Side-chain requirements of a nanobody designed against an immunity protein 35 domain

The starting design is a 118-residue nanobody modelled against an immunity protein 35 domain-containing protein from Chitinophagaceae. It lies across a helix near the target's N terminus and a neighbouring loop and strand. All structures and binding effects described here are predictions, and none of the nanobodies has been made or assayed.

Target sequence: MITREDAIKIADEYLKSKSEKSKYEFVLLTDAIKEFEYGWIFFYQNKKYLETGDEMHLLGGNGPIVVNKFDGSIFKLGTARKPGYYIEEYIKLMGLKD

Starting nanobody: EVQLVESGGGLVQPGGSLRLSCAASGYTSNINLMGWYRQAPGKGREFVAAILRSGYAFYADSVKGRFTISRDNSKNTVYLQMNSLRAEDTAVYYCAAREWENPLGAYWGQGTQVTVSS

A model of the two together, with the target as the first chain:
């Protein structure tokens, strides 16, 4: 398995790549990292929103990402349903691949 | 579409070394993570090592200190230097490549056999 530190590095590199392709600067919410049986869930936001509190900068549709603890792969969760729904779907998907 | 071709497998004595290569071709611009997995007889496929486009490498505990992954982005090629090989490293080694936002899975090579036997 990879470490939590590896997962943070993977998620950070993903967000840097995503920021380079957009008008936003995405920042991990390091205080909100959650671990579960297949890895870690990372949340992120627009840096300008965090700096200013101005809701015009608040990201919508910024579903959290999963970093798999077994292979470092990233999976973006959806936003149309509660986070728990998508986490449950991810767990089922990983169980079928095992 | 990405095609992966592994090479470098073979038979080696315990304590020996091998270097695996994996060349990626096709639409590789979105490939962000390349790595190696292995499957021993009667076991599931397990993670060995992977490397990000930036060069950040990470490893399974069982191979840390013995295996080194590297990449040449100009050739879209990833290498696995395997030192101090043990019988338990015997497996088919698969190269894998992953895109950031494609949850349908990895691209896989056909695999290359590594056999460690005295």
């Amino acid at each position: 398995m990879i470490t939590r530190e590896d997962a943070i590095k993977i998620a950070d590199e993903y967000l840097k790549s995503k920021s380079e392709k957009s008008k936003y600067e995405f920042v991990l919410l390091t205080d909100a990292i959650k671990e579960f049986e297949y890895g870690w869930i990372f949340f992120y936001q627009n840096k300008k929103y965090l700096e200013t509190g101005d809701e015009m900068h608040l990201l919508g549709g910024n579903g959290p990402i999963v970093v798999n603890k077994f292979d470092g792969s990233i999976f973006k969760l959806g936003t149309a349903r509660k986070p728990g729904y998508y986490i449950e779907e991810y767990i089922k998907l990983m169980g079928l691949k095992d | 579409e990405v095609q992966l071709v592994e090479s470098g497998g073979g038979l080696v004595q315990p304590g020996g070394s091998l270097r695996l290569s994996c060349a990626a071709s096709g639409y590789t611009s979105n490939i962000n993570l390349m790595g190696w997995y292995r499957q021993a007889p009667g076991k599931g496929r397990e993670f060995v090592a992977a490397i990000l486009r930036s060069g950040y490498a990470f490893y399974a505990d069982s191979v840390k200190g013995r295996f080194t992954i590297s990449r040449d982005n100009s050739k879209n090629t990833v290498y696995l230097q395997m030192n101090s090989l043990r019988a338990e490293d015997t497996a088919v080694y698969y190269c894998a490549a992953r895109e950031w936002e494609n949850p349908l899975g990895a691209y896989w090579g056909q695999g290359t056999q590594v056999t460690v036997s005295s």

Residues are numbered sequentially along each chain, without an antibody numbering scheme. The nanobody's CDR2 meets the target helix through Leu52, Ser54, Tyr56 and Phe58, while its framework residues Tyr37 and Phe47 rest against the target loop bearing Asp71. In CDR3, Arg98, Trp100, Glu101 and Pro103 together reach the loop, strand and helix. Each trial is compared with the working design, the best sequence up to that point.

1. Trp100Met replaces the CDR3 indole that lies against target Glu13, Tyr14 and Ile74. The variant comes out far behind in the prediction and cannot be placed reliably on the target. A thin, flexible methionine probably cannot cover the surface between helix and strand as the broad ring does.

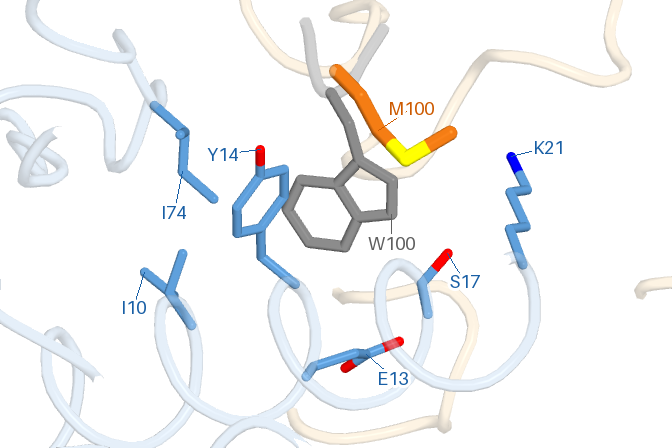
Trp100Met near target Glu13, Tyr14 and Ile74, with the old side chain in gray, the new one in orange and target residues in blue. The close-ups each come from a single predicted structure, whose polar contacts are dashed; the text goes by what most predictions agree on, which may be fewer bonds.

2. Phe58Leu alters a CDR2 residue in contact with target Ile2, Asp6, Ile10 and Gly72. The edit is predicted to be deleterious, and the binding geometry becomes uncertain. Since leucine is also hydrophobic, the size and flat face of the ring seem to matter.

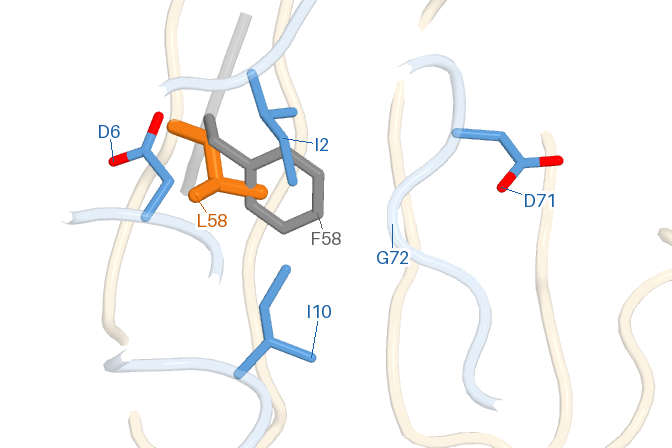
Phe58Leu among target Ile2, Asp6, Ile10 and Gly72.

3. Arg98Gln removes the charge from a CDR3 residue that forms a salt bridge with target Asp71 and touches Ser73. It is predicted to be neutral and is not kept. Glutamine retains the Ser73 contact and hydrogen-bonds to the backbone of target Ile74, which may offset the lost salt bridge.

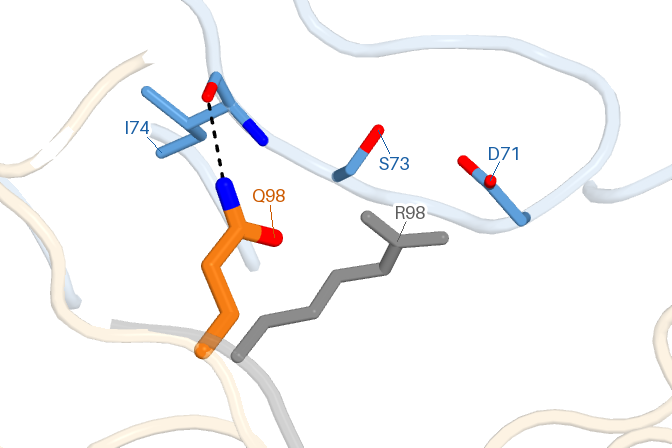
Arg98Gln beside target Asp71, Ser73 and Ile74.

4. Leu52Phe/Tyr56Trp/Glu101Asp changes three residues facing the helix. Leu52 rests on target Ile10 and Glu13, Tyr56 hydrogen-bonds to target Asp6 and lies against Lys9, and Glu101 hydrogen-bonds to target Tyr14. The combination is predicted to destabilize the complex severely, and no dependable arrangement emerges. The larger rings may crowd the helix, although their effect cannot be separated from that of the shorter acid.

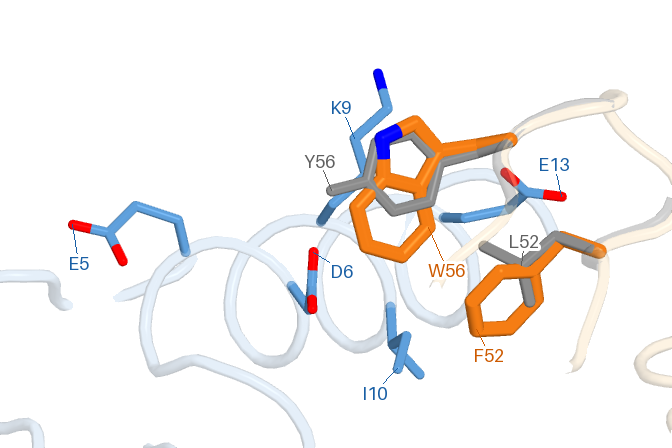
Tyr56Trp and Leu52Phe, superimposed on the earlier design's pose, near target Asp6, Lys9, Ile10 and Glu13.

5. Leu52Thr/Arg53Lys/Ser54Val rewrites the CDR2 stretch around target Glu13, which Leu52 contacts, Arg53 grazes and Ser54 hydrogen-bonds through both backbone and side chain. The variant is predicted to bind more weakly, with its placement unresolved. Valine lacks the serine hydroxyl and threonine offers less nonpolar surface than leucine, so either loss could contribute.

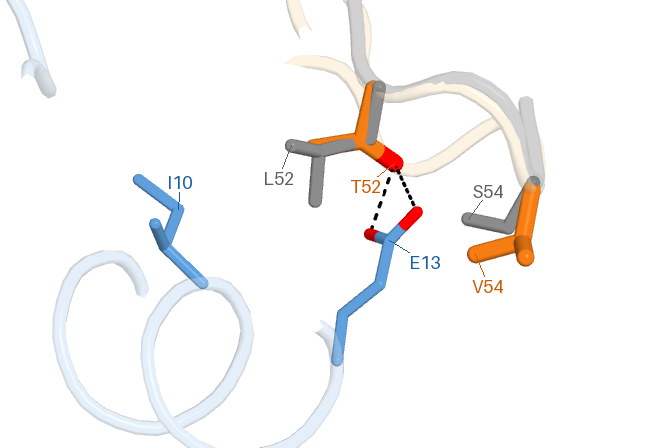
Leu52Thr and Ser54Val with target Ile10 and Glu13.

6. Leu52Ile exchanges the side chain on target Ile10 and Glu13 for its isomer. This edit is predicted to be harmful, and the new contacts cannot be assigned. With size and hydrophobicity conserved, the likely cause is shape, since isoleucine branches closer to the backbone.

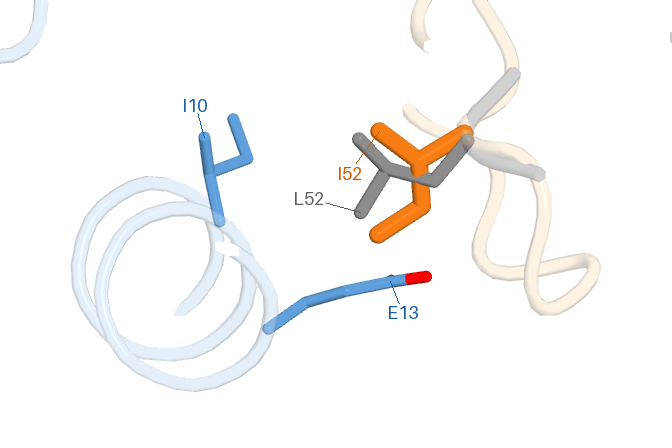
Leu52Ile beside target Ile10 and Glu13.

7. Arg53Gly/Tyr56Val/Arg98Gly shortens residues that respectively brush target Glu13, hydrogen-bond to Asp6 and pair with Asp71. The variant falls far behind in the prediction and has no well-defined orientation. Lost polar contacts and the added flexibility of two glycines are both plausible causes.

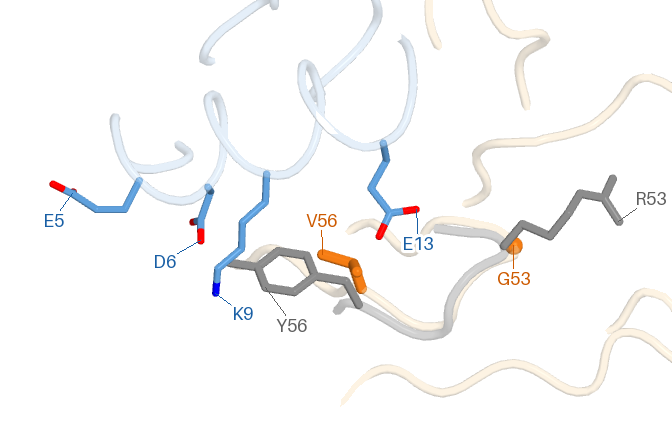
Tyr56Val and Arg53Gly near target Asp6, Lys9 and Glu13.

8. Leu52Met/Ser54Thr/Arg98Pro alters two partners of target Glu13 and the salt bridge to target Asp71. The set is predicted to be strongly deleterious, leaving no trustworthy model of the interface. Proline may distort the base of CDR3, and the other edits may disturb the fit of CDR2, but none is tested alone.

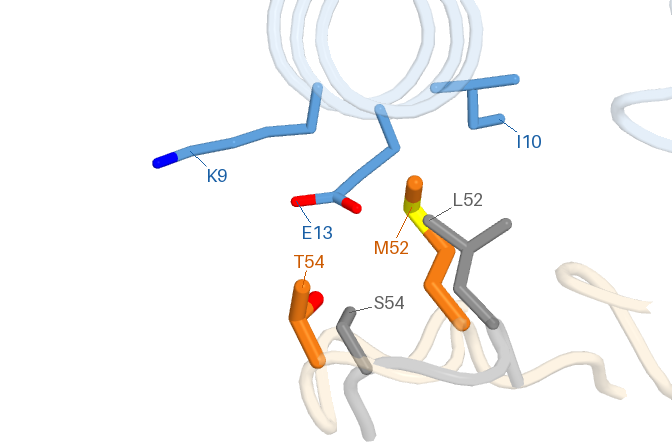
Leu52Met and Ser54Thr with target Lys9, Ile10 and Glu13.

9. Arg53Lys/Glu101Ala/Pro103Ile changes residues that respectively graze target Glu13, hydrogen-bond to Tyr14 and touch Phe75. The variant is predicted to bind more tightly and becomes the working design. Ile103 reaches both Phe75 and Lys76 on the target strand, the Lys53 backbone hydrogen-bonds to target Glu13, and Ala101 makes no lasting contact. Framework Tyr37 also gains a hydrogen bond to target Asp71. Broader packing on the strand may contribute, but the gain belongs to the three edits together.

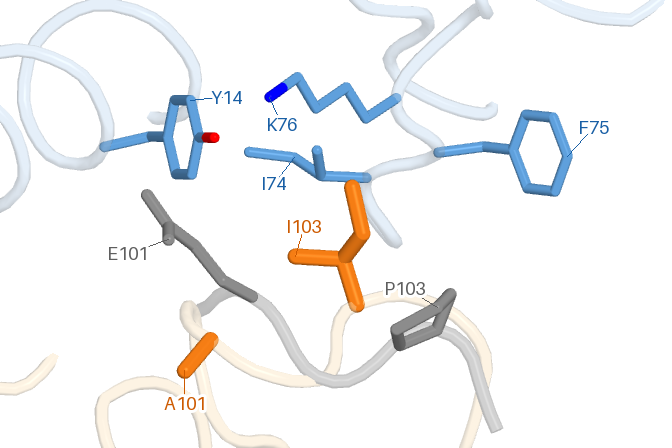
Pro103Ile and Glu101Ala near target Tyr14, Phe75 and Lys76, with the earlier binder superimposed on the new pose.

10. Ser54Tyr puts a large ring in place of the small residue hydrogen-bonded to target Glu13. The edit is predicted to be very harmful, and the nanobody's position becomes uncertain. Tyrosine keeps a hydroxyl but probably carries it too far from the backbone to preserve the close approach to the glutamate.

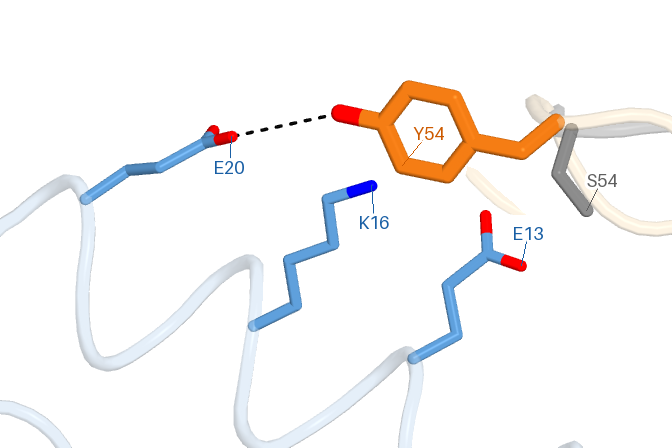
Ser54Tyr with target Glu13, Lys16 and Glu20.

11. Leu52Gly/Tyr56Leu/Ile103Val trims the side chains lying on target Ile10 and Glu13, on Asp6 and Lys9, and on Phe75 and Lys76, respectively. The variant is predicted to bind much more weakly, and its contacts are unresolved. Reduced packing on helix and strand is a reasonable explanation, though each edit's share is unknown.

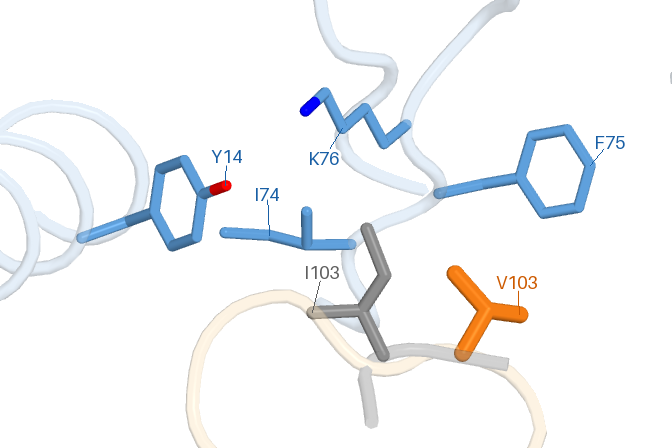
Ile103Val, superimposed on the earlier design's pose, near target Tyr14, Ile74, Phe75 and Lys76.

12. Leu104Gly removes a CDR3 side chain that has no consistent contact with the target. The variant comes out behind in the prediction. Glycine makes no regular contact either, but the nanobody's Trp100 loses its packing against target Ser17. The effect may be indirect, with a looser loop supporting the tryptophan less well.

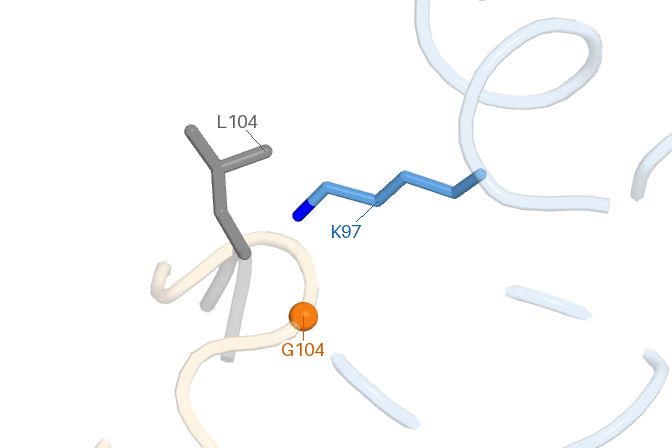
Leu104Gly and target Lys97, with the earlier binder superimposed on the new pose.

13. Ile103Met places an unbranched side chain where isoleucine meets target Phe75 and Lys76. It is predicted to be harmless but brings no gain, so isoleucine stays. Methionine keeps Phe75 and trades Lys76 for target Met94. Elsewhere, Ala101 now touches target Tyr14, and Lys53 loses its backbone bond to target Glu13. These exchanges appear to balance.

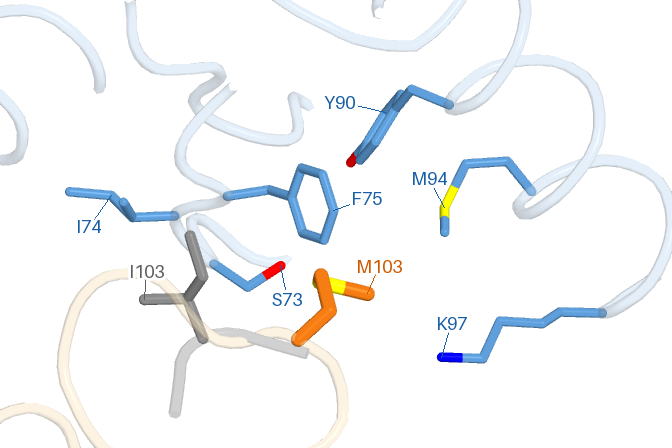
Ile103Met near target Ile74, Phe75 and Met94, with the earlier binder superimposed on the new pose.

14. Leu33Arg lengthens and charges a CDR1 residue that only skims target Gly72. The edit is predicted to stabilize the complex and joins the working design. Arginine hydrogen-bonds to the backbone of target Asp71 and Gly72, whose carbonyls can accept bonds that a leucine side chain cannot donate. This apparently outweighs the lost contacts of Phe58 with target Gly72 and of Arg98 with target Ser73.

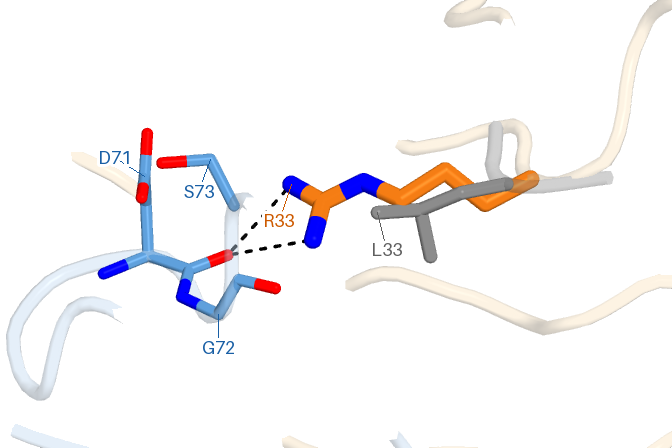
Leu33Arg beside target Asp71, Gly72 and Ser73.

15. Tyr56Leu, now made alone, replaces the phenol that hydrogen-bonds to target Asp6 and lies against Asp6 and Lys9. Much weaker binding is predicted, with no settled placement on the target. An aliphatic side chain seems unable to stand in for the ring and its hydroxyl.

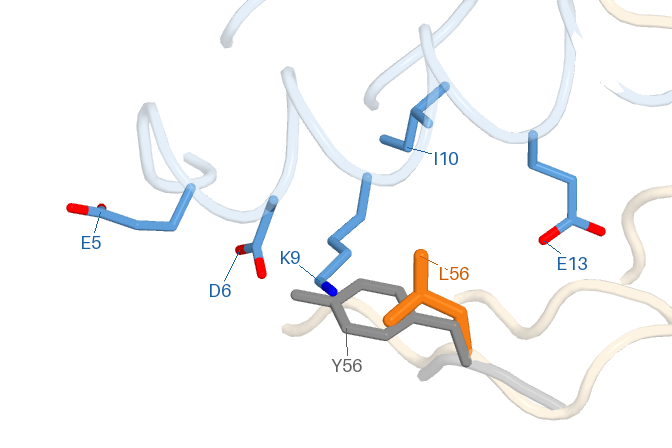
Tyr56Leu, superimposed on the earlier design's pose, near target Asp6, Lys9 and Ile10.

16. Tyr56Ala cuts the same partner of target Asp6 and Lys9 back to a methyl group. The edit is predicted to be highly deleterious, and the interface is again ill-defined. Alanine is unlikely to clash, so both single edits probably suffer from losing the tyrosine's interactions. Neither separates the role of the ring from that of the hydroxyl.

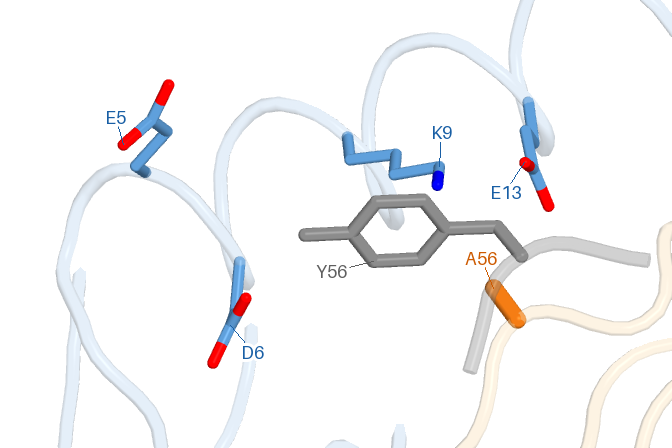
Tyr56Ala with target Glu5, Asp6, Lys9 and Glu13.

17. Leu104Glu introduces an acid where leucine, in the current working design, touches target Leu93. The variant comes out ahead in the prediction and is carried forward. Glu104 lies against target Phe75 and Ile103 picks up contact with target Lys76, while Lys53 and Ser54 lose their backbone bonds to target Glu13. CDR3 may sit better on the strand, but no salt bridge appears, and the contacts do not explain a preference for negative charge.

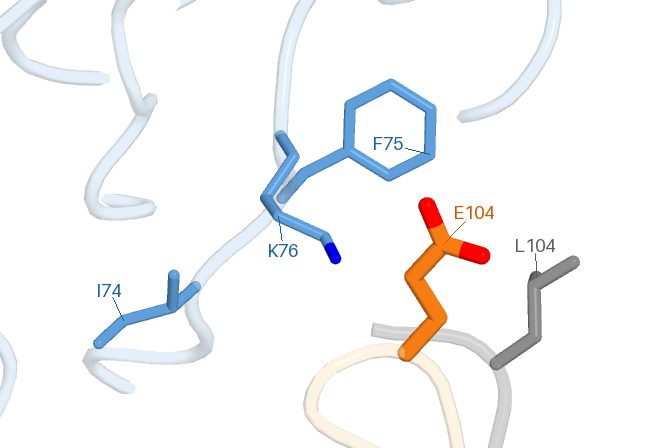
Leu104Glu near target Ile74, Phe75 and Lys76, with the earlier binder superimposed on the new pose.

18. Lys53Arg restores the original residue at a position in marginal contact with target Glu13. It is predicted to be neutral, and lysine is retained. Arginine engages the glutamate just as lightly, suggesting that the gain in trial 9 owes more to the two CDR3 edits.

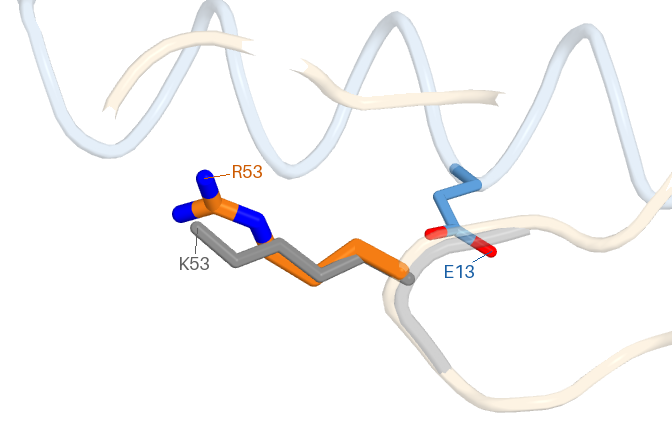
Lys53Arg beside target Glu13.

19. Arg98His replaces an arginine that by now only brushes target Asp71 and Ser73. The variant comes out level in the prediction, leaving the working design unchanged. Histidine has no persistent target contact. Together with the glutamine result, this suggests that the original salt bridge is dispensable.

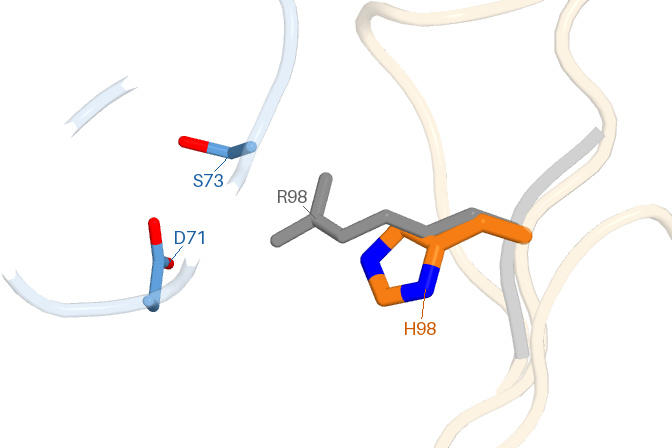
Arg98His with target Asp71 and Ser73.

The best design overall carries Leu33Arg/Arg53Lys/Glu101Ala/Pro103Ile/Leu104Glu. It comes out far ahead of the starting design in the prediction, although its interface is modelled with only moderate confidence.

Final nanobody: EVQLVESGGGLVQPGGSLRLSCAASGYTSNINRMGWYRQAPGKGREFVAAILKSGYAFYADSVKGRFTISRDNSKNTVYLQMNSLRAEDTAVYYCAAREWANIEGAYWGQGTQVTVSS

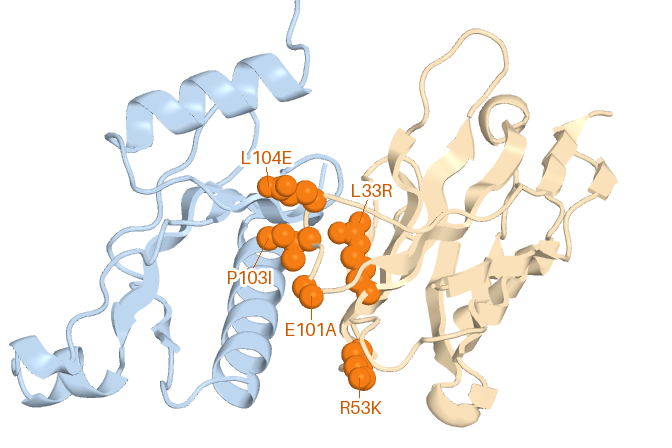
The final complex, with the target in pale blue, the nanobody in pale orange and the side chains that differ from the start as orange spheres.

Against this target, the predictions favor a binder that keeps three aromatic residues: Trp100 between the target's helix and strand, Phe58 on target Ile2 and Ile10, and Tyr56 on target Asp6 and Lys9. Near target Glu13 they favor the particular shape of Leu52 and a small hydrogen-bonding residue at binder position 54. The target loop, covered by framework Tyr37 and Phe47 (neither varied here), suits a long donor such as Arg33 that can reach its backbone. Along the strand at target Phe75, the preference is for a sizeable hydrophobic residue, isoleucine or methionine, at binder position 103, with glutamate at 104.

Binder position 53 accepts lysine or arginine, position 98 tolerates glutamine or histidine, and the hydrogen bond from position 101 can be given up, at least alongside the edits of trial 9. The predictions argue against replacing the three aromatics with aliphatic residues, branching position 52 near the backbone, putting a bulky ring at 54 or placing glycine at 104.